# Tuning a nanobody against an HPr domain-containing protein

The starting design is a 112-residue nanobody that sits against helix, strand and loop residues of its target, an HPr domain-containing protein from Eubacteriales. All structures and binding effects here are computed, not measured.

Target sequence: MYSTTIYIPDLATAKRFVEVAEKYPDITMSIKSDNLEIDPHSIMGVLSLDLNKRLTLETSDMVTDEFKKDLTPFMADPEA

Starting nanobody: EVQLVESGGGLVQAGGSLRLSCVASGIIPSNDIMAWYRQPPGNERDWVATIASRETIYADSVKGRFTVSRDNAKNTLYLQMNSLEPEDTATYYCWDNKRDIWGQGTLVTVSS

Numbering runs sequentially along each chain, without an antibody scheme. The binder's framework residues Trp47 and Asp60 meet the target helix around Asp65 and Lys68, and Trp95 in CDR3 rests on target Thr72. Ile33 in CDR1 joins Ala52, Glu55 and Ile57 in CDR2 around target Met75.

## I33V

Problem: What would you expect from I33V in the binder's CDR1?

Solution: Expect stronger binding, probably. Isoleucine touches target Thr72, Met75 and Ala76; the smaller valine keeps the last two and may fit more comfortably. Binder Glu55 also shifts a hydrogen bond from target Thr5 to Thr4. This candidate becomes the baseline.

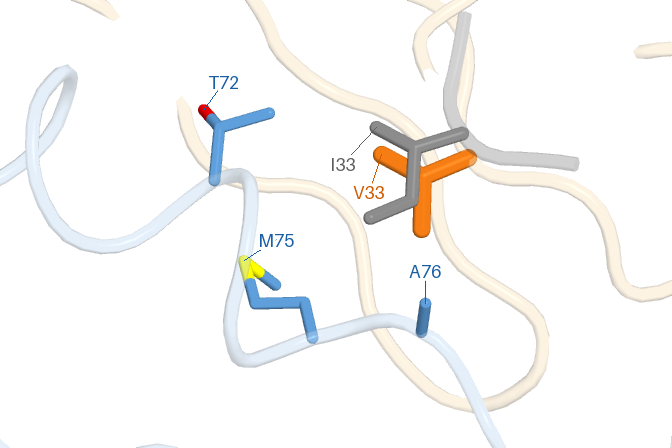
I33V beside target Thr72, Met75 and Ala76, with the old side chain gray, the new one orange and target residues blue. Throughout, dashed lines are the polar contacts of just the one model drawn; the text goes by what most predictions agree on, which may be fewer bonds.

## V33F, T50S and I57M

Problem: Your budget covers only improvements. Does V33F with T50S and I57M qualify?

Solution: It doesn't; predicted binding drops sharply. In the baseline, Val33 and Ile57 lie against target Met75, while Thr50 in CDR2 hydrogen-bonds to target Thr72. The candidate cannot be placed reliably. Phenylalanine may crowd the site, but no single mutation can be blamed.

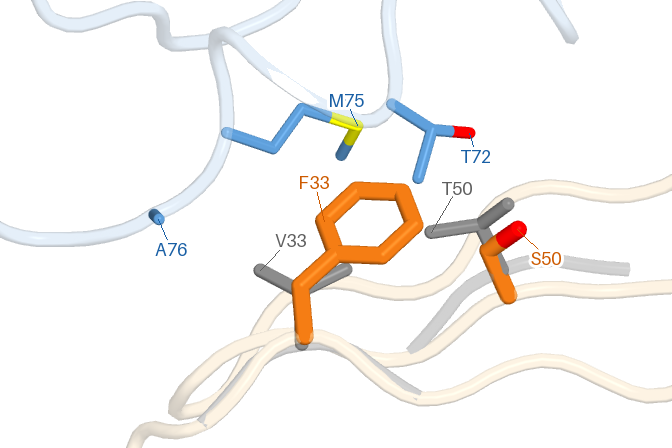
V33F and T50S laid onto the baseline pose, with target Thr72, Met75 and Ala76.

## R54F

Problem: How does R54F in CDR2 affect affinity?

Solution: No discernible effect is predicted. The binder's Arg54 lies against the target's own Arg54. Phenylalanine keeps that contact without the like charge, so removing the repulsion seems insufficient alone.

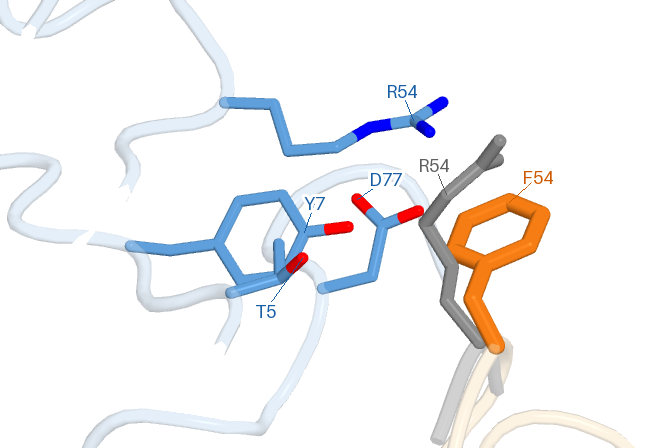
R54F near target Thr5, Tyr7, Arg54 and Asp77.

## N31D

Problem: How does N31D in CDR1 compare with the baseline?

Solution: It matches closely in predicted affinity. Asparagine and aspartate are similar in shape, and both rest on target Ala80.

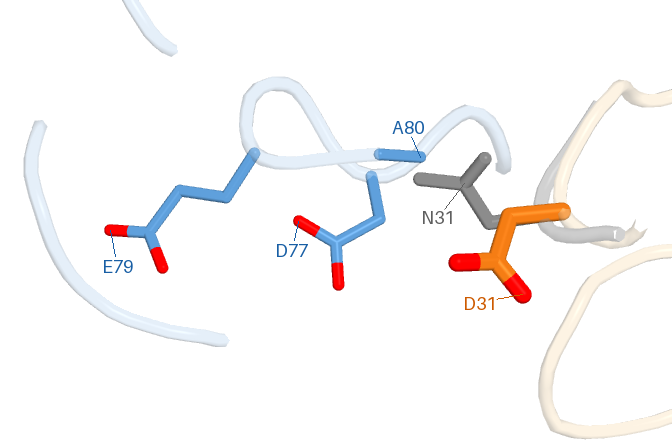
N31D with target Asp77, Glu79 and Ala80.

## N31L, V33R and E55A

Problem: What would you expect from combining N31L, V33R and E55A?

Solution: Expect much weaker binding. No dependable pose emerges. Arginine brings charge to a nonpolar contact with target Met75 and Ala76, alanine cannot reproduce Glu55's hydrogen bonds to target Thr4 and the Thr5 backbone, and leucine replaces a polar group by target Ala80. Any of these could contribute.

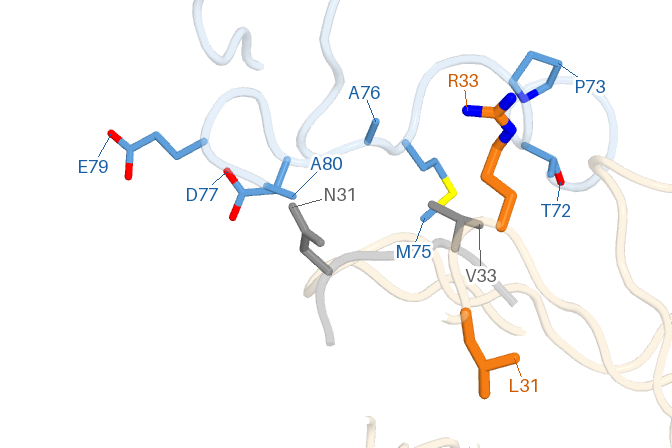
V33R and N31L with target residues including Thr72, Met75, Ala76 and Ala80.

## T50I

Problem: If only tighter binders earn a place, does T50I qualify?

Solution: It doesn't; computed binding falls steeply. Binder Thr50 both touches and hydrogen-bonds to target Thr72, whereas the candidate has no trustworthy placement. Isoleucine is larger and lacks the hydroxyl, so crowding or the lost bond may be responsible.

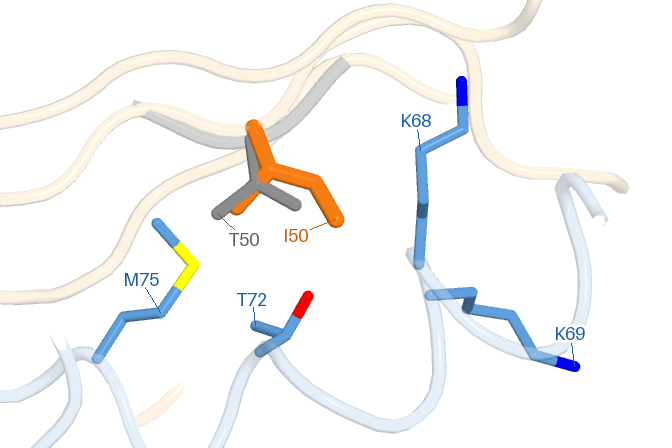
T50I laid onto the baseline pose, with target Lys68, Lys69, Thr72 and Met75.

## N31E

Problem: What is the effect of N31E on affinity?

Solution: Predicted affinity is essentially unchanged. Glutamate is longer than asparagine but still just leans on target Ala80, suggesting some tolerance here.

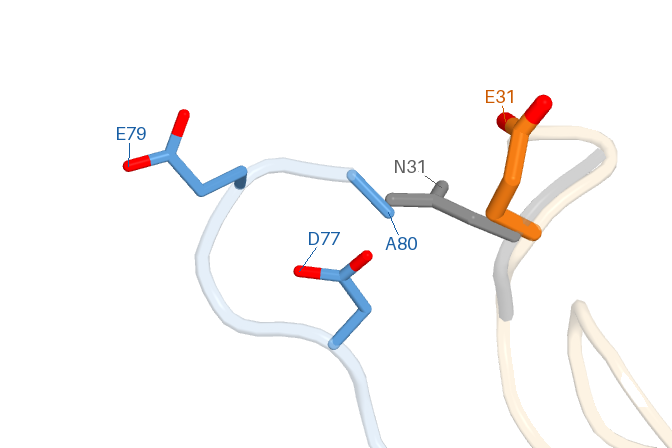
N31E with target Asp77, Glu79 and Ala80.

## Y58W

Problem: How does Y58W in CDR2 measure up to the baseline?

Solution: It outperforms it in predicted affinity. Both residues hydrogen-bond to target Lys68 through their backbone, so the contacts do not explain the gain. Trp58 joins Val33 in the baseline.

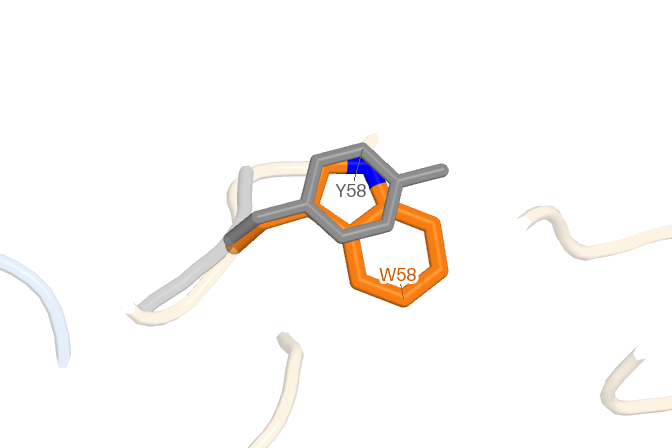
Y58W, with no target residue close enough to draw.

## N31D, R54T and N97L

Problem: What would you expect from N31D, R54T and N97L together?

Solution: Expect stronger binding, probably. Binder position 54 trades its like-charge encounter with target Arg54 for packing against target Thr5. In CDR3, Asn97 only grazes target Thr72 and Pro73, whereas leucine settles on the proline's nonpolar ring. Asp31 still touches target Ala80 but loses the hydrogen bonds that this baseline's Asn31 makes to the backbone of target Asp77 and Ala80.

N31D is neutral on the earlier baseline, which points toward the other two mutations without isolating either. All three are carried forward.

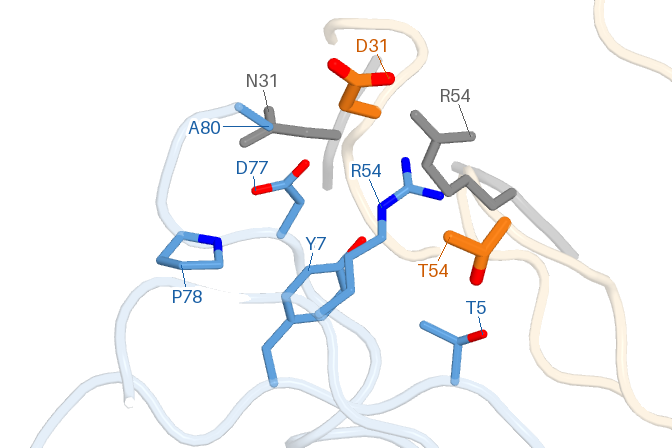
R54T and N31D with target residues including Thr5, Arg54, Asp77 and Ala80.

## I57N

Problem: Does I57N merit a budget reserved for improvements?

Solution: No; predicted binding goes far down, and the pose becomes uncertain. Binder Ile57 nestles against target Lys68 and Met75, whose nonpolar portions probably suit a polar amide poorly.

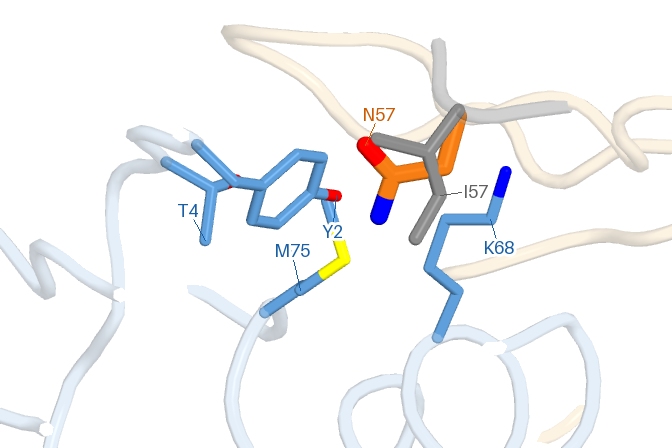
I57N laid onto the baseline pose, with target Tyr2, Thr4, Lys68 and Met75.

## I57S

Problem: How does I57S affect affinity?

Solution: Predicted affinity decreases greatly, again without a reliable pose. Small, polar serine presumably cannot replace isoleucine's hydrophobic contact with target Lys68 and Met75.

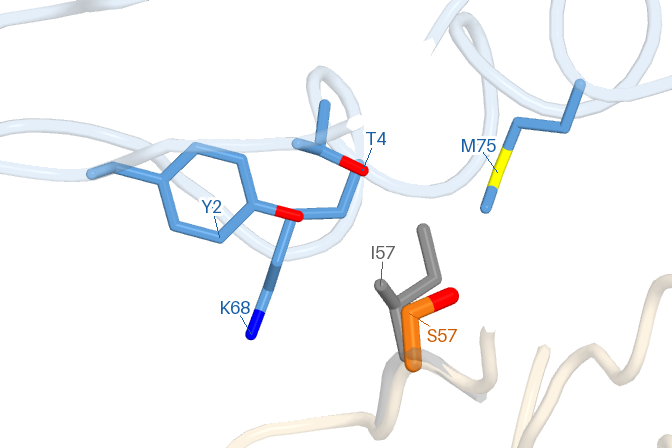
I57S laid onto the baseline pose, with target Tyr2, Thr4, Lys68 and Met75.

## T50Q, T54N and W58I

Problem: How does a candidate with T50Q, T54N and W58I compare with the baseline?

Solution: It falls far short in predicted affinity. The original residues contact target Thr72, Thr5 and Lys68 respectively, but the candidate finds no convincing arrangement. Glutamine may be too long for position 50, though the three effects cannot be separated.

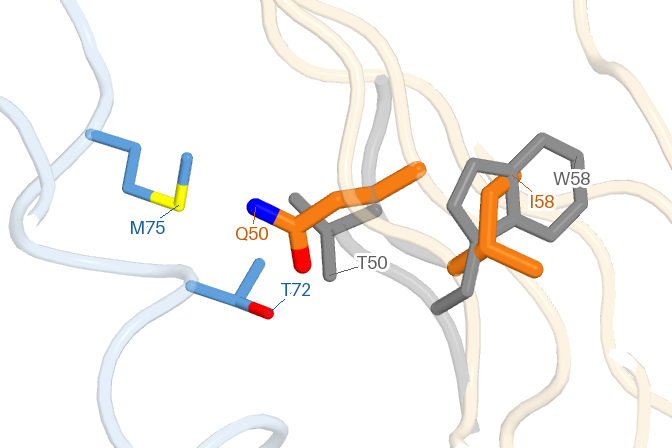
T50Q and W58I laid onto the baseline pose, with target Thr72 and Met75.

## W58D

Problem: What would you expect from W58D?

Solution: Expect much weaker binding. The backbone hydrogen bond to target Lys68 survives, although binder Thr54 loses touch with target Thr5. That hardly explains so large a drop. An aromatic side chain at 58 may support the binder's own shape.

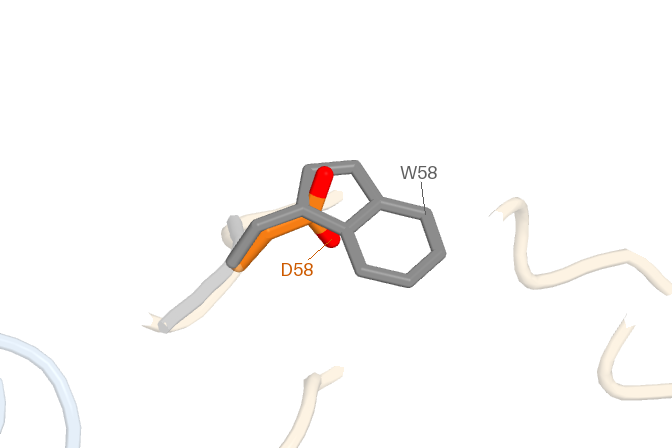
W58D, with no target residue close enough to draw.

## E55D, A59V and L97I

Problem: You can fund only better binders. Does E55D with A59V and L97I qualify?

Solution: It doesn't; modelled binding drops heavily. The shorter Asp55 keeps the hydrogen bond to target Thr4 but loses the Thr5 backbone bond and the packing on Thr4 and Met75. Val59 gains contact with target Asp65. Position 97 shifts from target Pro73 to Thr72, which binder Trp95 no longer touches, and binder Asp31 nears the like-charged target Asp77. Lost reach at 55 is one plausible cause among several.

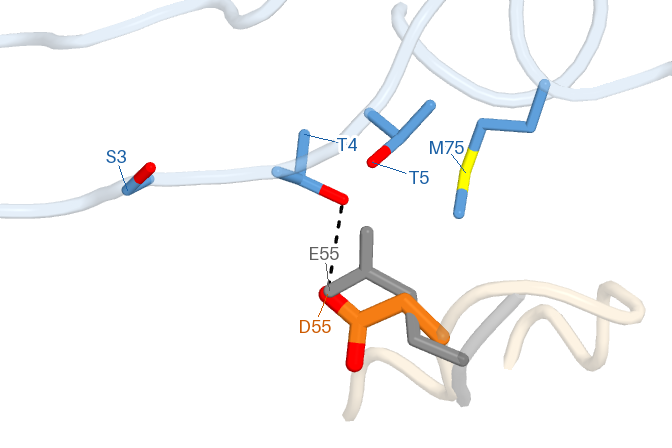
E55D with target Ser3, Thr4, Thr5 and Met75.

## A59S

Problem: What does A59S in CDR2 do to affinity?

Solution: Nothing discernible is predicted. Alanine only brushes target Asp65 and Lys68, while serine hydrogen-bonds to Asp65, perhaps merely replacing a bond to water. The baseline keeps alanine.

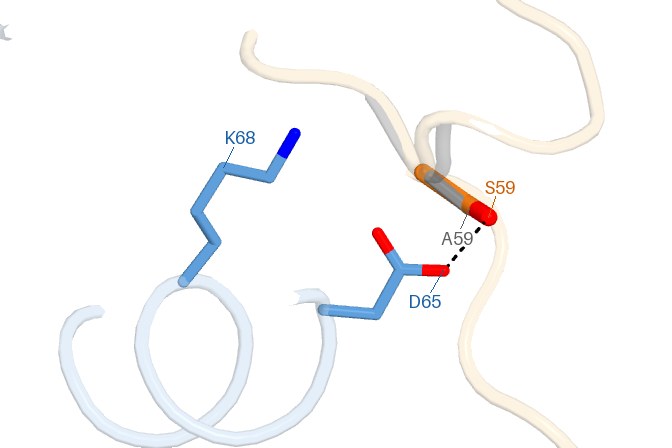
A59S with target Asp65 and Lys68.

## T54L, E55S and I57V

Problem: How does the combination of T54L, E55S and I57V compare with the baseline?

Solution: Its predicted affinity falls far short. Position 54 moves from target Thr5 to target Arg54. Ser55 loses glutamate's hydrogen bonds and scarcely reaches target Thr4 and Met75, while Val57 retains contact with target Lys68 and Met75. E55S is the likeliest cause, though it is not tested alone.

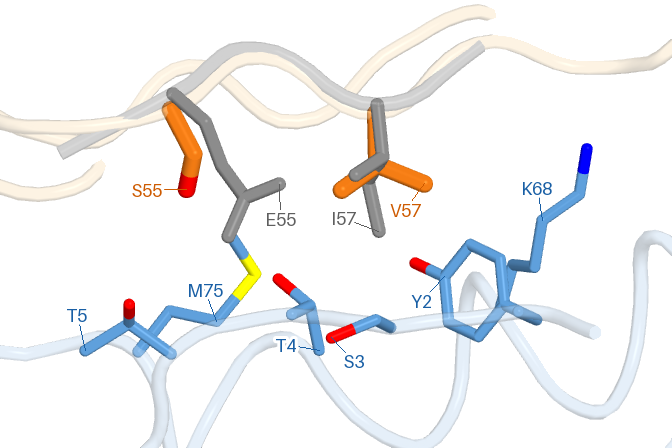
I57V and E55S with target residues including Thr4, Thr5, Lys68 and Met75.

## S53G

Problem: What would you expect from S53G in CDR2?

Solution: Expect weaker binding, likely. Serine lightly touches target Asp77, and glycine makes no lasting contact. Target Thr5 gains a hydrogen bond from binder Glu55 but loses its packing with binder Thr54. Glycine may loosen the loop, and the baseline stands.

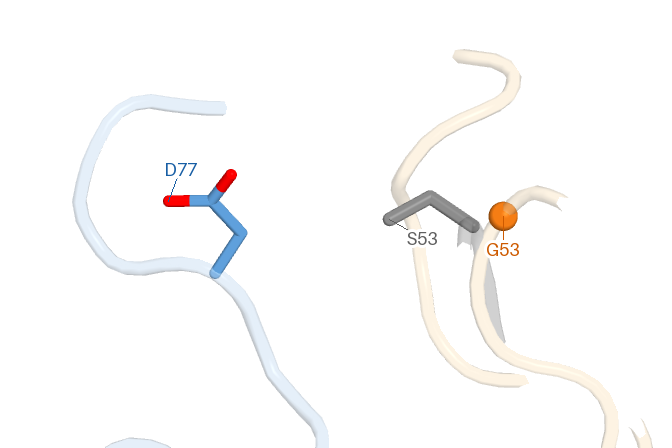
S53G with target Asp77.

## The final design

The best design carries N31D, I33V, R54T, Y58W and N97L. It is predicted to bind far better than the start, with moderate confidence in the modelled interface.

Final sequence: EVQLVESGGGLVQAGGSLRLSCVASGIIPSDDVMAWYRQPPGNERDWVATIASTETIWADSVKGRFTVSRDNAKNTLYLQMNSLEPEDTATYYCWDLKRDIWGQGTLVTVSS

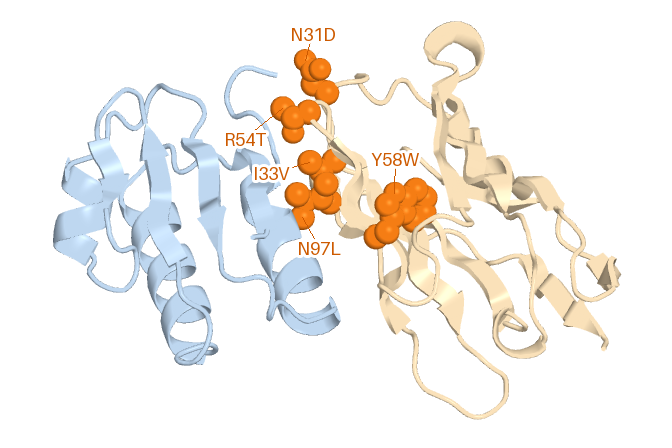
The final complex, with the target pale blue, the binder pale orange and side chains that differ from the start as orange spheres.

## What this target wants

The predictions favor compact hydrophobic side chains around target Met75, supplied by binder Val33, Ala52 and Ile57. Beside them, they favor Thr50's small, hydroxyl-bearing side chain against target Thr72, and Glu55's reach to target Thr4 and the Thr5 backbone. Tryptophan fares best among the residues tried at binder position 58. Thr54 and Leu97, which meet target Thr5 and Pro73, are favored as a set with Asp31. Binder Trp47 and Trp95 cover the helix and Asp60 forms a salt bridge with target Lys68, although no mutation tests these three.

The predictions argue against polar residues at binder position 57, isoleucine at 50, aspartate at 58 and glycine at 53. Bulky residues at 33 and shorter ones at 55 also look unfavorable, though that evidence comes only from combined mutations.